Binder mutations against a DUF7793 domain-containing protein

The target was a DUF7793 domain-containing protein from Flavobacteriaceae.

Target sequence: MIKRAQNNFAEVWIENDILYFVYAPLENLSLKIAKNLLKLRLSIQNNKGYPILCDLREVIQADKEAMDYLAKEGSVQATAVALLVQYPHTKSTAQFYLSTSIPKVDTEVFEDKLKALEFLSNYPVKN

Starting binder sequence: NKKEEAIVAEDGKPLTQLMLDYLEEKFPGHKKEVDAFKKEREEILKKYADDAKKKGEALVALINKMLDWLHANL

This is the structural model for those sequences.
């Protein structure tokens, strides 16, 4: 059984004990959108913590308060996060996020999806 | 390619502004350094207004310079 949900801003699903969180094209990730998407993610996790592949490749920018929210409140029911990026400036945004918002779970930035999944494989689902 | 170059140039503008706003708020004792970054950003936007490739490259270089500065001053 594949648990899956989506809205206008992202699609989330669980497959092989990894939570995939894929942003739709988004000009700006606001605090309001970040809160909405946390509810979407939690709606499919059945109170379990998952390693998360967070695909940011279609996100143009994010508000700092959204970054801070995601690092703290957004870490609920996450065992680790892999941030998937594709452009030099989005890689830099992710590094800025790591340096200034200080996420509560092990978080790394990747341009290669397979390396991201390899990282996440070290973090099992947590009941 | 020209699509990627345009994306980097367009997205680098708001990212550099976000970073400058953060540095200004969190490092008030370093106004000279932050103002220099602001001036560099404005010079890049003026100089390369019609050259997406060079604008994007210059903005990424500025971003990395500000990240290096941030890491040295955290």
């Amino acid at each position: 059984m594949i648990k899956r949900a989506q809205n206008n801003f992202a699609e989330v699903w669980i497959e092989n004990d990894i939570l995939y969180f894929v942003y739709a094209p988004l000009e700006n990730l606001s605090l309001k959108i970040a809160k909405n998407l946390l509810k979407l993610r939690l709606s499919i996790q059945n109170n379990k913590g998952y390693p998360i592949l967070c695909d940011l490749r279609e996100v143009i920018q994010a508000d700092k308060e959204a970054m801070d929210y995601l690092a703290k409140e957004g870490s609920v029911q996450a065992t680790a996060v892999a941030l998937l990026v594709q452009y030099p400036h989005t890689k830099s945004t992710a590094q800025f996020y790591l340096s200034t918002s200080i996420p509560k779970v092990d978080t790394e930035v990747f341009e290669d999806k397979l390396k991201a999944l390899e990282f996440l494989s070290n973090y099992p689902v947590k009941n | 390619n020209k699509k990627e170059e345009a994306i980097v140039a367009e997205d680098g503008k708001p990212l550099t502004q976000l970073m400058l706003d953060y540095l200004e708020e969190k490092f008030p004792g370093h106004k000279k350094e932050v103002d220099a970054f602001k001036k560099e950003r404005e010079e890049i936007l003026k100089k390369y207004a019609d050259d997406a490739k060079k604008k994007g490259e210059a903005l990424v270089a500025l971003i990395n310079k500000m990240l290096d500065w941030l890491h040295a001053n955290l």

All structures and binding outcomes described here were predicted by computation, and none was measured in a laboratory.

(1) The first variant combined L15E and L18A in helix 1 of the binder. L15 had rested against target H89 and T93, and L18 against target K64 and F96. The variant ranked far worse than the starting design, and the model could not place it reliably on the target. Putting a charge in a packed position and shortening a nearby leucine could each have cost hydrophobic contact, but their effects were not separable.

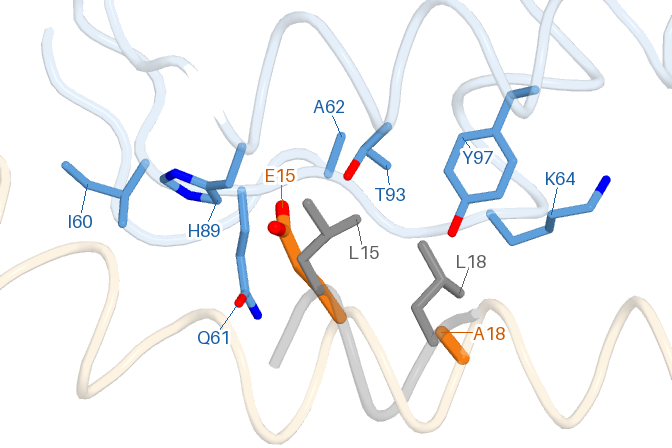
Binder mutations L15E and L18A, with old side chains in gray, new ones in orange, and target residues including K64, H89 and T93 in blue. These views use one predicted model apiece and draw its polar contacts as dashes; the description keeps to bonds found in a majority of the models.

(2) The single mutation Y22Q replaced a helix 1 tyrosine that lay against target K64, F96 and T100. By the model, this variant was far less likely to bind than the starting design. No dependable binding arrangement emerged. Glutamine can form hydrogen bonds but lacks a broad aromatic face, which suggested that the packing of the ring mattered here.

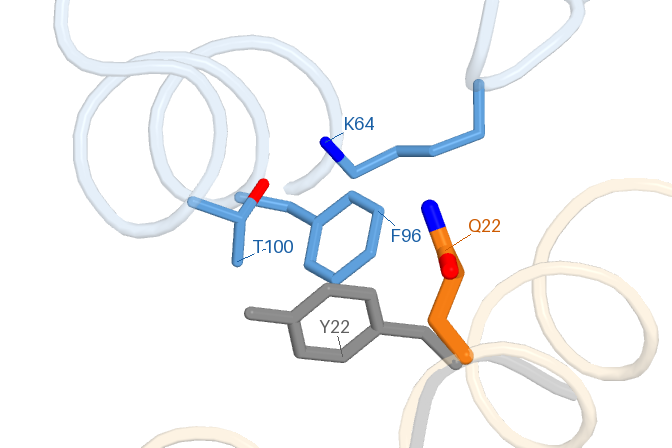
Binder mutation Y22Q, overlaid on the earlier design's pose, with target K64, F96 and T100.

(3) I7V shortened a helix 1 residue that touched target Y87, while L70F enlarged a helix 3 residue that touched target F96. Relative to the starting design, the predicted effect was strongly negative. The binder's position became uncertain even though both side chains remained hydrophobic. Lost packing at position 7 or crowding at position 70 might have been responsible.

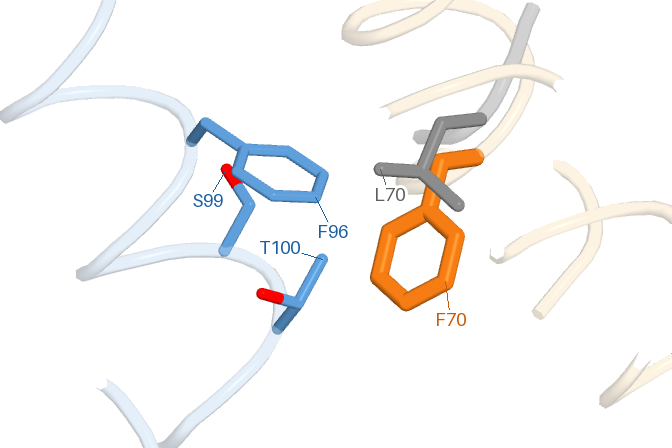
Binder mutation L70F beside target F96, S99 and T100.

(4) L18E in helix 1 was paired with N64F in helix 3. L18 had contacted target K64 and F96, whereas N64 only grazed target S92. The pair was computed to be highly unfavorable compared with the starting design, and it gave no trustworthy model of the complex. A carboxylate may have been poorly suited to the surface around target F96, or the new phenylalanine may not have fitted.

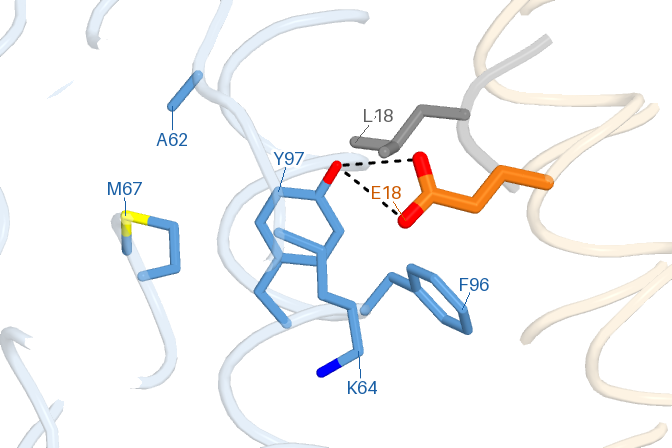
Binder mutation L18E near target K64, M67 and F96.

(5) This variant carried E4Y and Y22T in helix 1 and H71K in helix 3. E4 had touched target Y87, Y22 had covered target K64, F96 and T100, and H71 had formed a hydrogen bond to target S99. The result ranked far below the starting design. New contacts could not be assigned with confidence. Loss of the ring at position 22 was a plausible cause, given variant 2, although the other mutations may have contributed.

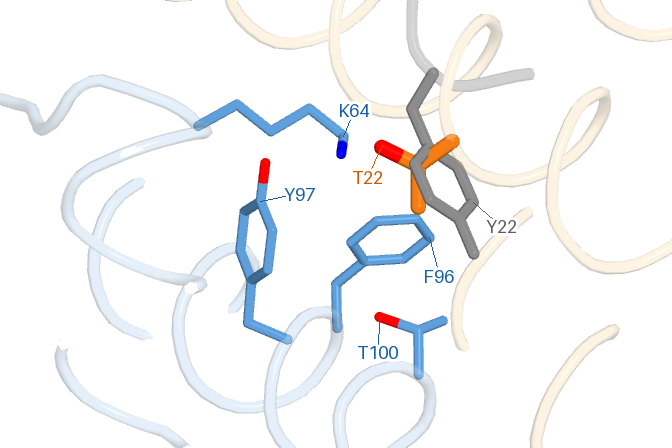
Binder mutation Y22T with target K64, F96, Y97 and T100.

(6) D11E, V34I and I63Y altered helices 1, 2 and 3, respectively. D11 had contacted target I60 and H89, with a hydrogen bond to the latter. V34 had no persistent contact, and I63 sat against target S92. By the model, the variant was less likely to bind, so the starting design remained the best design so far. The modelled placement was too uncertain to show which mutation was at fault.

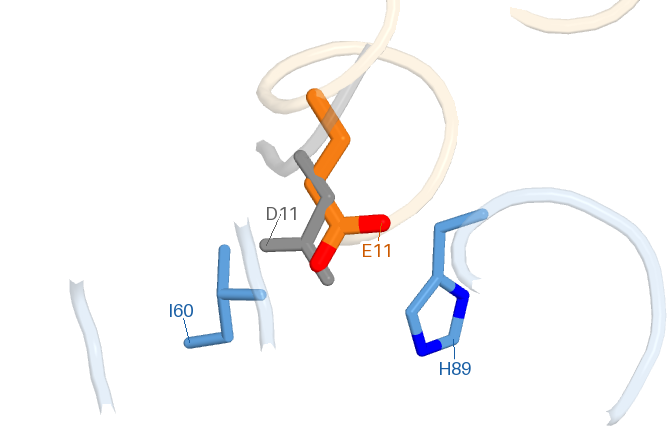
Binder mutation D11E beside target I60 and H89.

(7) E10R and G12M both lay in helix 1, where E10 had made no lasting contact and G12 had only brushed target H89. The modelled interface improved, and both mutations were carried forward. M12 now packed against target H89, R10 just reached target I60, and binder L15 gained contact with target S92. Meanwhile, binder E4 and I7 left target Y87, and D11 lost its hydrogen bond to target H89. Methionine probably filled space that glycine had left empty, and it also favors a helix more than glycine does, but neither mutation was tested alone.

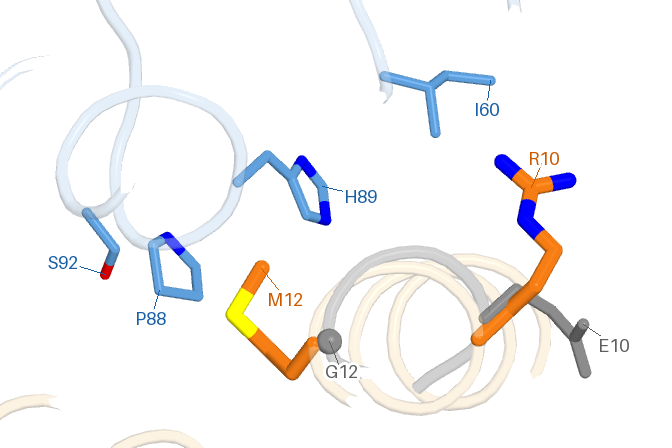
Binder mutations G12M and E10R with target I60, P88, H89 and S92.

(8) D11H changed a helix 1 aspartate that, in the best design so far, touched target I60 and made a backbone hydrogen bond with target Q61. The predicted effect was about neutral, and the mutation was not kept. H11 lay against target I60 and H89 without that hydrogen bond. The position therefore seemed not to require a negative charge.

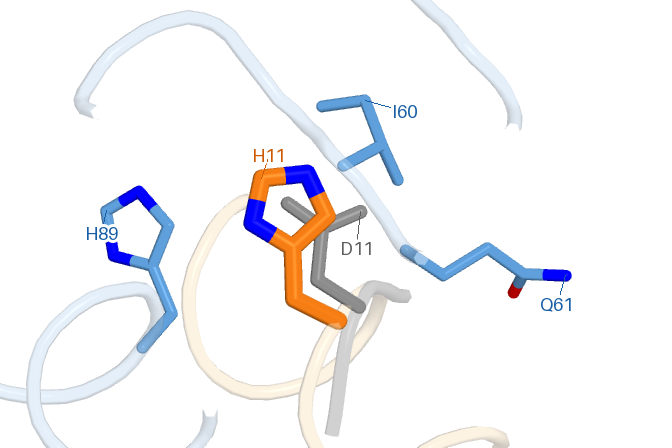
Binder mutation D11H near target I60, Q61 and H89.

(9) I63F placed an aromatic ring in helix 3, where isoleucine had contacted target S92. The mutation was computed to be favorable and became part of the best design so far. F63 kept the contact with target S92 and also reached target F96, which binder L67 no longer touched. Elsewhere in the binder, M12 gained contact with target S92, E4 returned to target Y87, and D11 regained its hydrogen bond to target H89. The longer, flat side chain probably fitted the surface beside target F96 better.

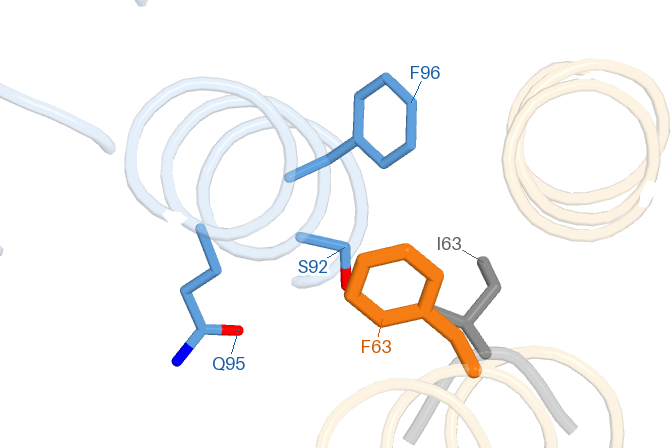
Binder mutation I63F with target S92, Q95 and F96.

(10) I7W, R10M and Y22N were made together in helix 1. I7 had rested on target H89, R10 had skimmed target I60, and Y22 had contacted target K64, F96 and T100. The modelled interface deteriorated sharply from that of variant 9. W7 made only a glancing contact with target H89, and M10 made no stable one. N22 still touched target F96 and T100 but not K64. The small polar amide was probably a poor substitute for the ring, though weaker packing at position 7 could also have mattered.

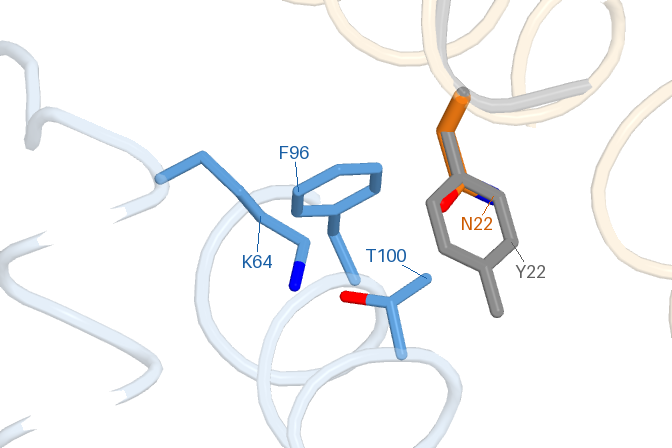
Binder mutation Y22N beside target K64, F96 and T100.

(11) D11L was combined with Y22R, also in helix 1. D11 had touched target I60 and H89 and was hydrogen bonded to that histidine, while Y22 lay on target K64, F96 and T100. This variant ranked far worse than the best design so far. L11 preserved the packing without the hydrogen bond, and R22 retained target F96 and T100 but lost K64. Trading an aromatic ring for a positive charge near a target lysine was a likely penalty, and the leucine's share was unresolved.

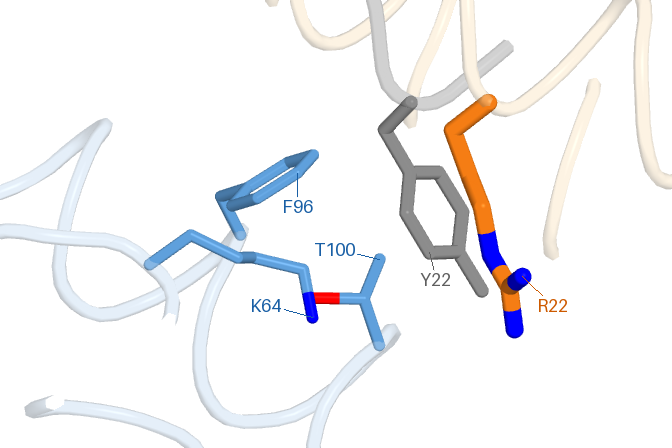
Binder mutation Y22R with target K64, F96 and T100.

(12) L15M and L18K replaced two helix 1 leucines, the first in contact with target S92, T93 and F96 and the second with target F96. By the model, the variant was about as likely to bind as variant 9, and the leucines were retained. M15 had the same partners as L15. K18 still touched target F96 and added a hydrogen bond to the backbone of target A62. Binder D11 gained a backbone hydrogen bond with target Q61, while I7 lost contact with target H89. Unlike the replacements in variant 1, methionine and lysine both offer long nonpolar segments, which may have stood in for leucine.

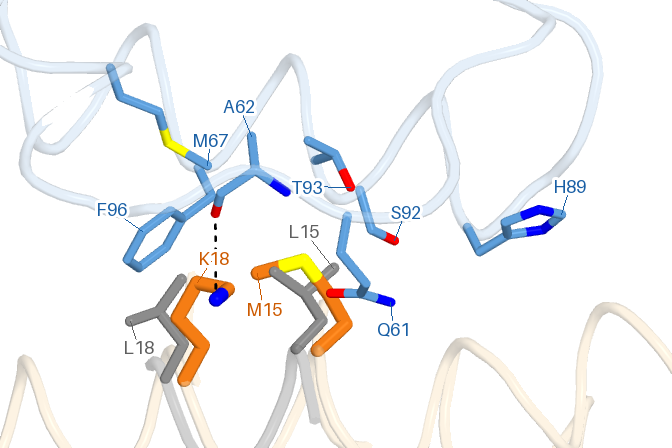
Binder mutations L15M and L18K with target residues including A62, S92, T93 and F96.

(13) L18F in helix 1 accompanied F63Y in helix 3. Both original residues had touched target F96, and F63 also lay against target S92. The predicted effect was strongly negative, leaving variant 9 as the best design so far. F18 contacted target M67 as well as F96, but Y63 kept only target S92. Binder L15 shifted from target S92 toward Q61 and H89, M12 lost target S92, and I7 lost target H89, although binder N64 gained a hydrogen bond to target S92. Extra bulk at position 18 or the added hydroxyl at position 63 may have disturbed the surrounding fit.

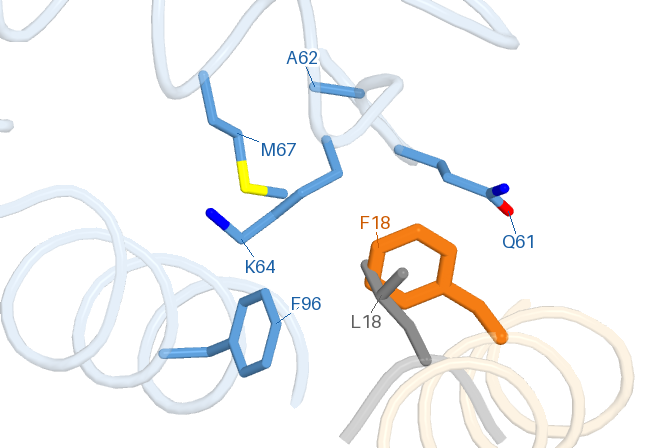
Binder mutation L18F near target A62, K64, M67 and F96.

(14) E4D and D11A in helix 1 were joined by L74Q at the binder's C-terminal end. E4 had touched target Y87, D11 had contacted target I60 and H89 with a hydrogen bond to the latter, and L74 had no regular partner. The combination was computed to be highly favorable, and all three mutations were carried forward. D4 made no sustained contact, A11 still nestled against target I60 and H89, and Q74 formed a hydrogen bond to the backbone of target S99. Binder R10 also gained a salt bridge with target E27. Alanine may have avoided the cost of partly burying a charge and freed the adjacent arginine, while glutamine may have anchored the end of the chain. No single mutation could be given the credit.

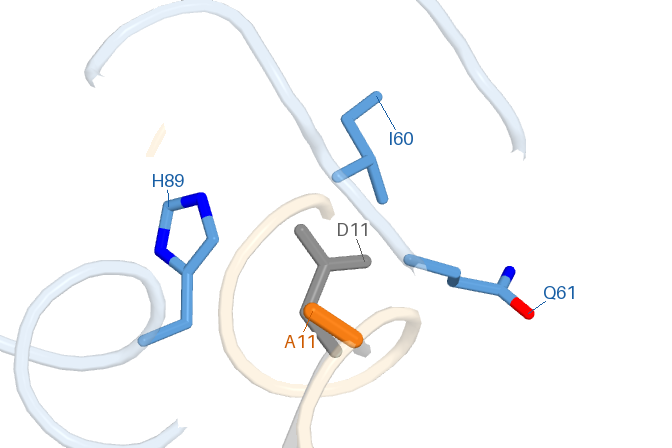
Binder mutation D11A beside target I60, Q61 and H89.

(15) R10M, A11L and Y22R all fell in helix 1. R10 had paired with target E27, A11 had touched target I60 and H89, and Y22 had rested on target F96 and T100. By the model, this variant was far less likely to bind than variant 14. M10 lost the salt bridge, L11 kept only target H89, and R22 kept only target T100. Binder I7 and P14 also parted from target H89 and Q61, respectively. The losses suggested that helix 1 sat less closely along the target, consistent with the other variants lacking Y22.

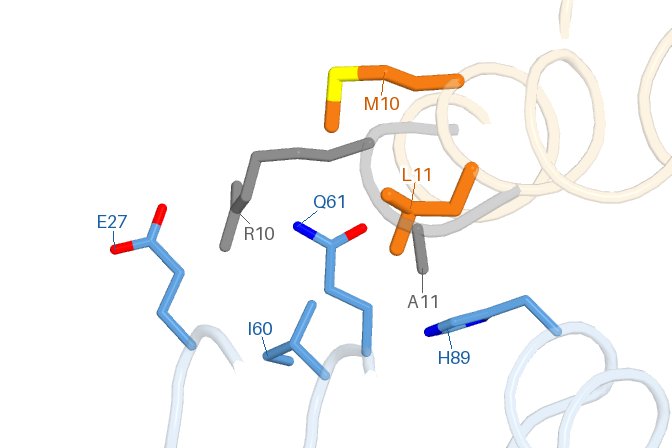
Binder mutations A11L and R10M with target E27, I60, Q61 and H89.

(16) A11N changed the helix 1 alanine that contacted target I60 and H89, and Q74K changed the terminal glutamine that was hydrogen bonded to the backbone of target S99. The variant ranked worse than the best design so far and was not kept. N11 touched target H89 and formed a hydrogen bond to the backbone of target I60, whereas K74 had no consistent contact. The new bond apparently did not make up for the loss of the terminal one, the cost of a polar group at position 11, or both.

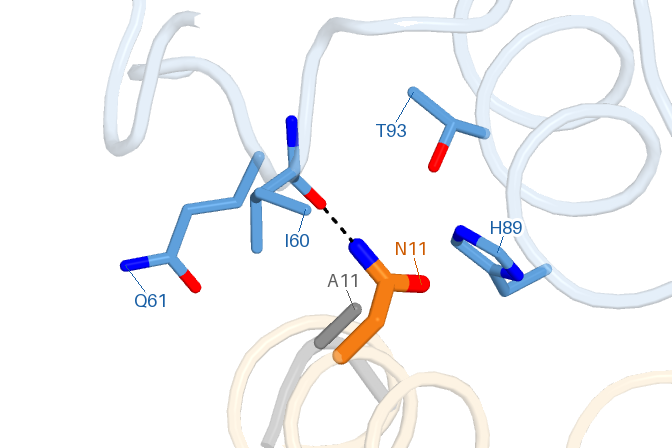
Binder mutation A11N near target I60, Q61, H89 and T93.

The best design overall was variant 14, which carried E4D, E10R, D11A, G12M, I63F and L74Q. It ranked far better than the starting design, and its interface was predicted with confidence.

Final binder sequence: NKKDEAIVARAMKPLTQLMLDYLEEKFPGHKKEVDAFKKEREEILKKYADDAKKKGEALVALFNKMLDWLHANQ

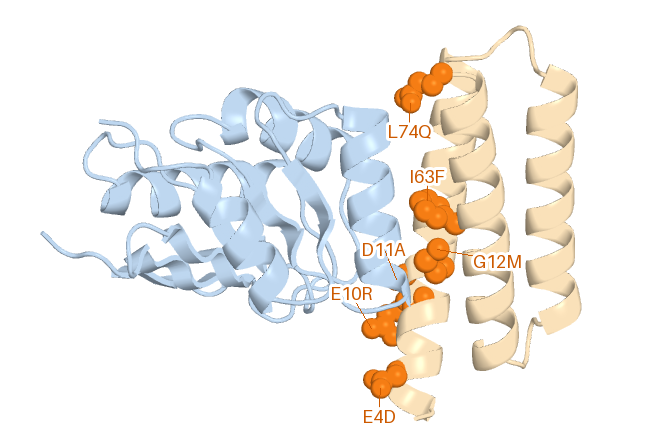
The whole final complex, with the target in pale blue, the binder in pale orange, and side chains that differ from the start as orange spheres.

The predictions favored a binder that surrounded target F96 with hydrophobic side chains, here L15, L18, M19, Y22 and F63. The clearest evidence, from single mutations, supported tyrosine at binder position 22 and phenylalanine at 63. Positions 15 and 18 appeared to need long side chains with nonpolar surface, with methionine and lysine tolerated there as a pair. Near target H89, the favored design placed a small alanine at 11 and a methionine at 12. At the edges, it used arginine at 10 to pair with target E27, and H71 and Q74 to form hydrogen bonds with target S99. These latter preferences rested on combined mutations and were less certain.

The predictions disfavored every tested replacement of binder Y22. They also disfavored variants containing glutamate at 15 or 18, alanine or phenylalanine at 18, tyrosine at 63, or phenylalanine at 70, although each came with other mutations. Overall, the model preferred closely fitted nonpolar packing around target F96 and H89, with charged and polar contacts at the rim.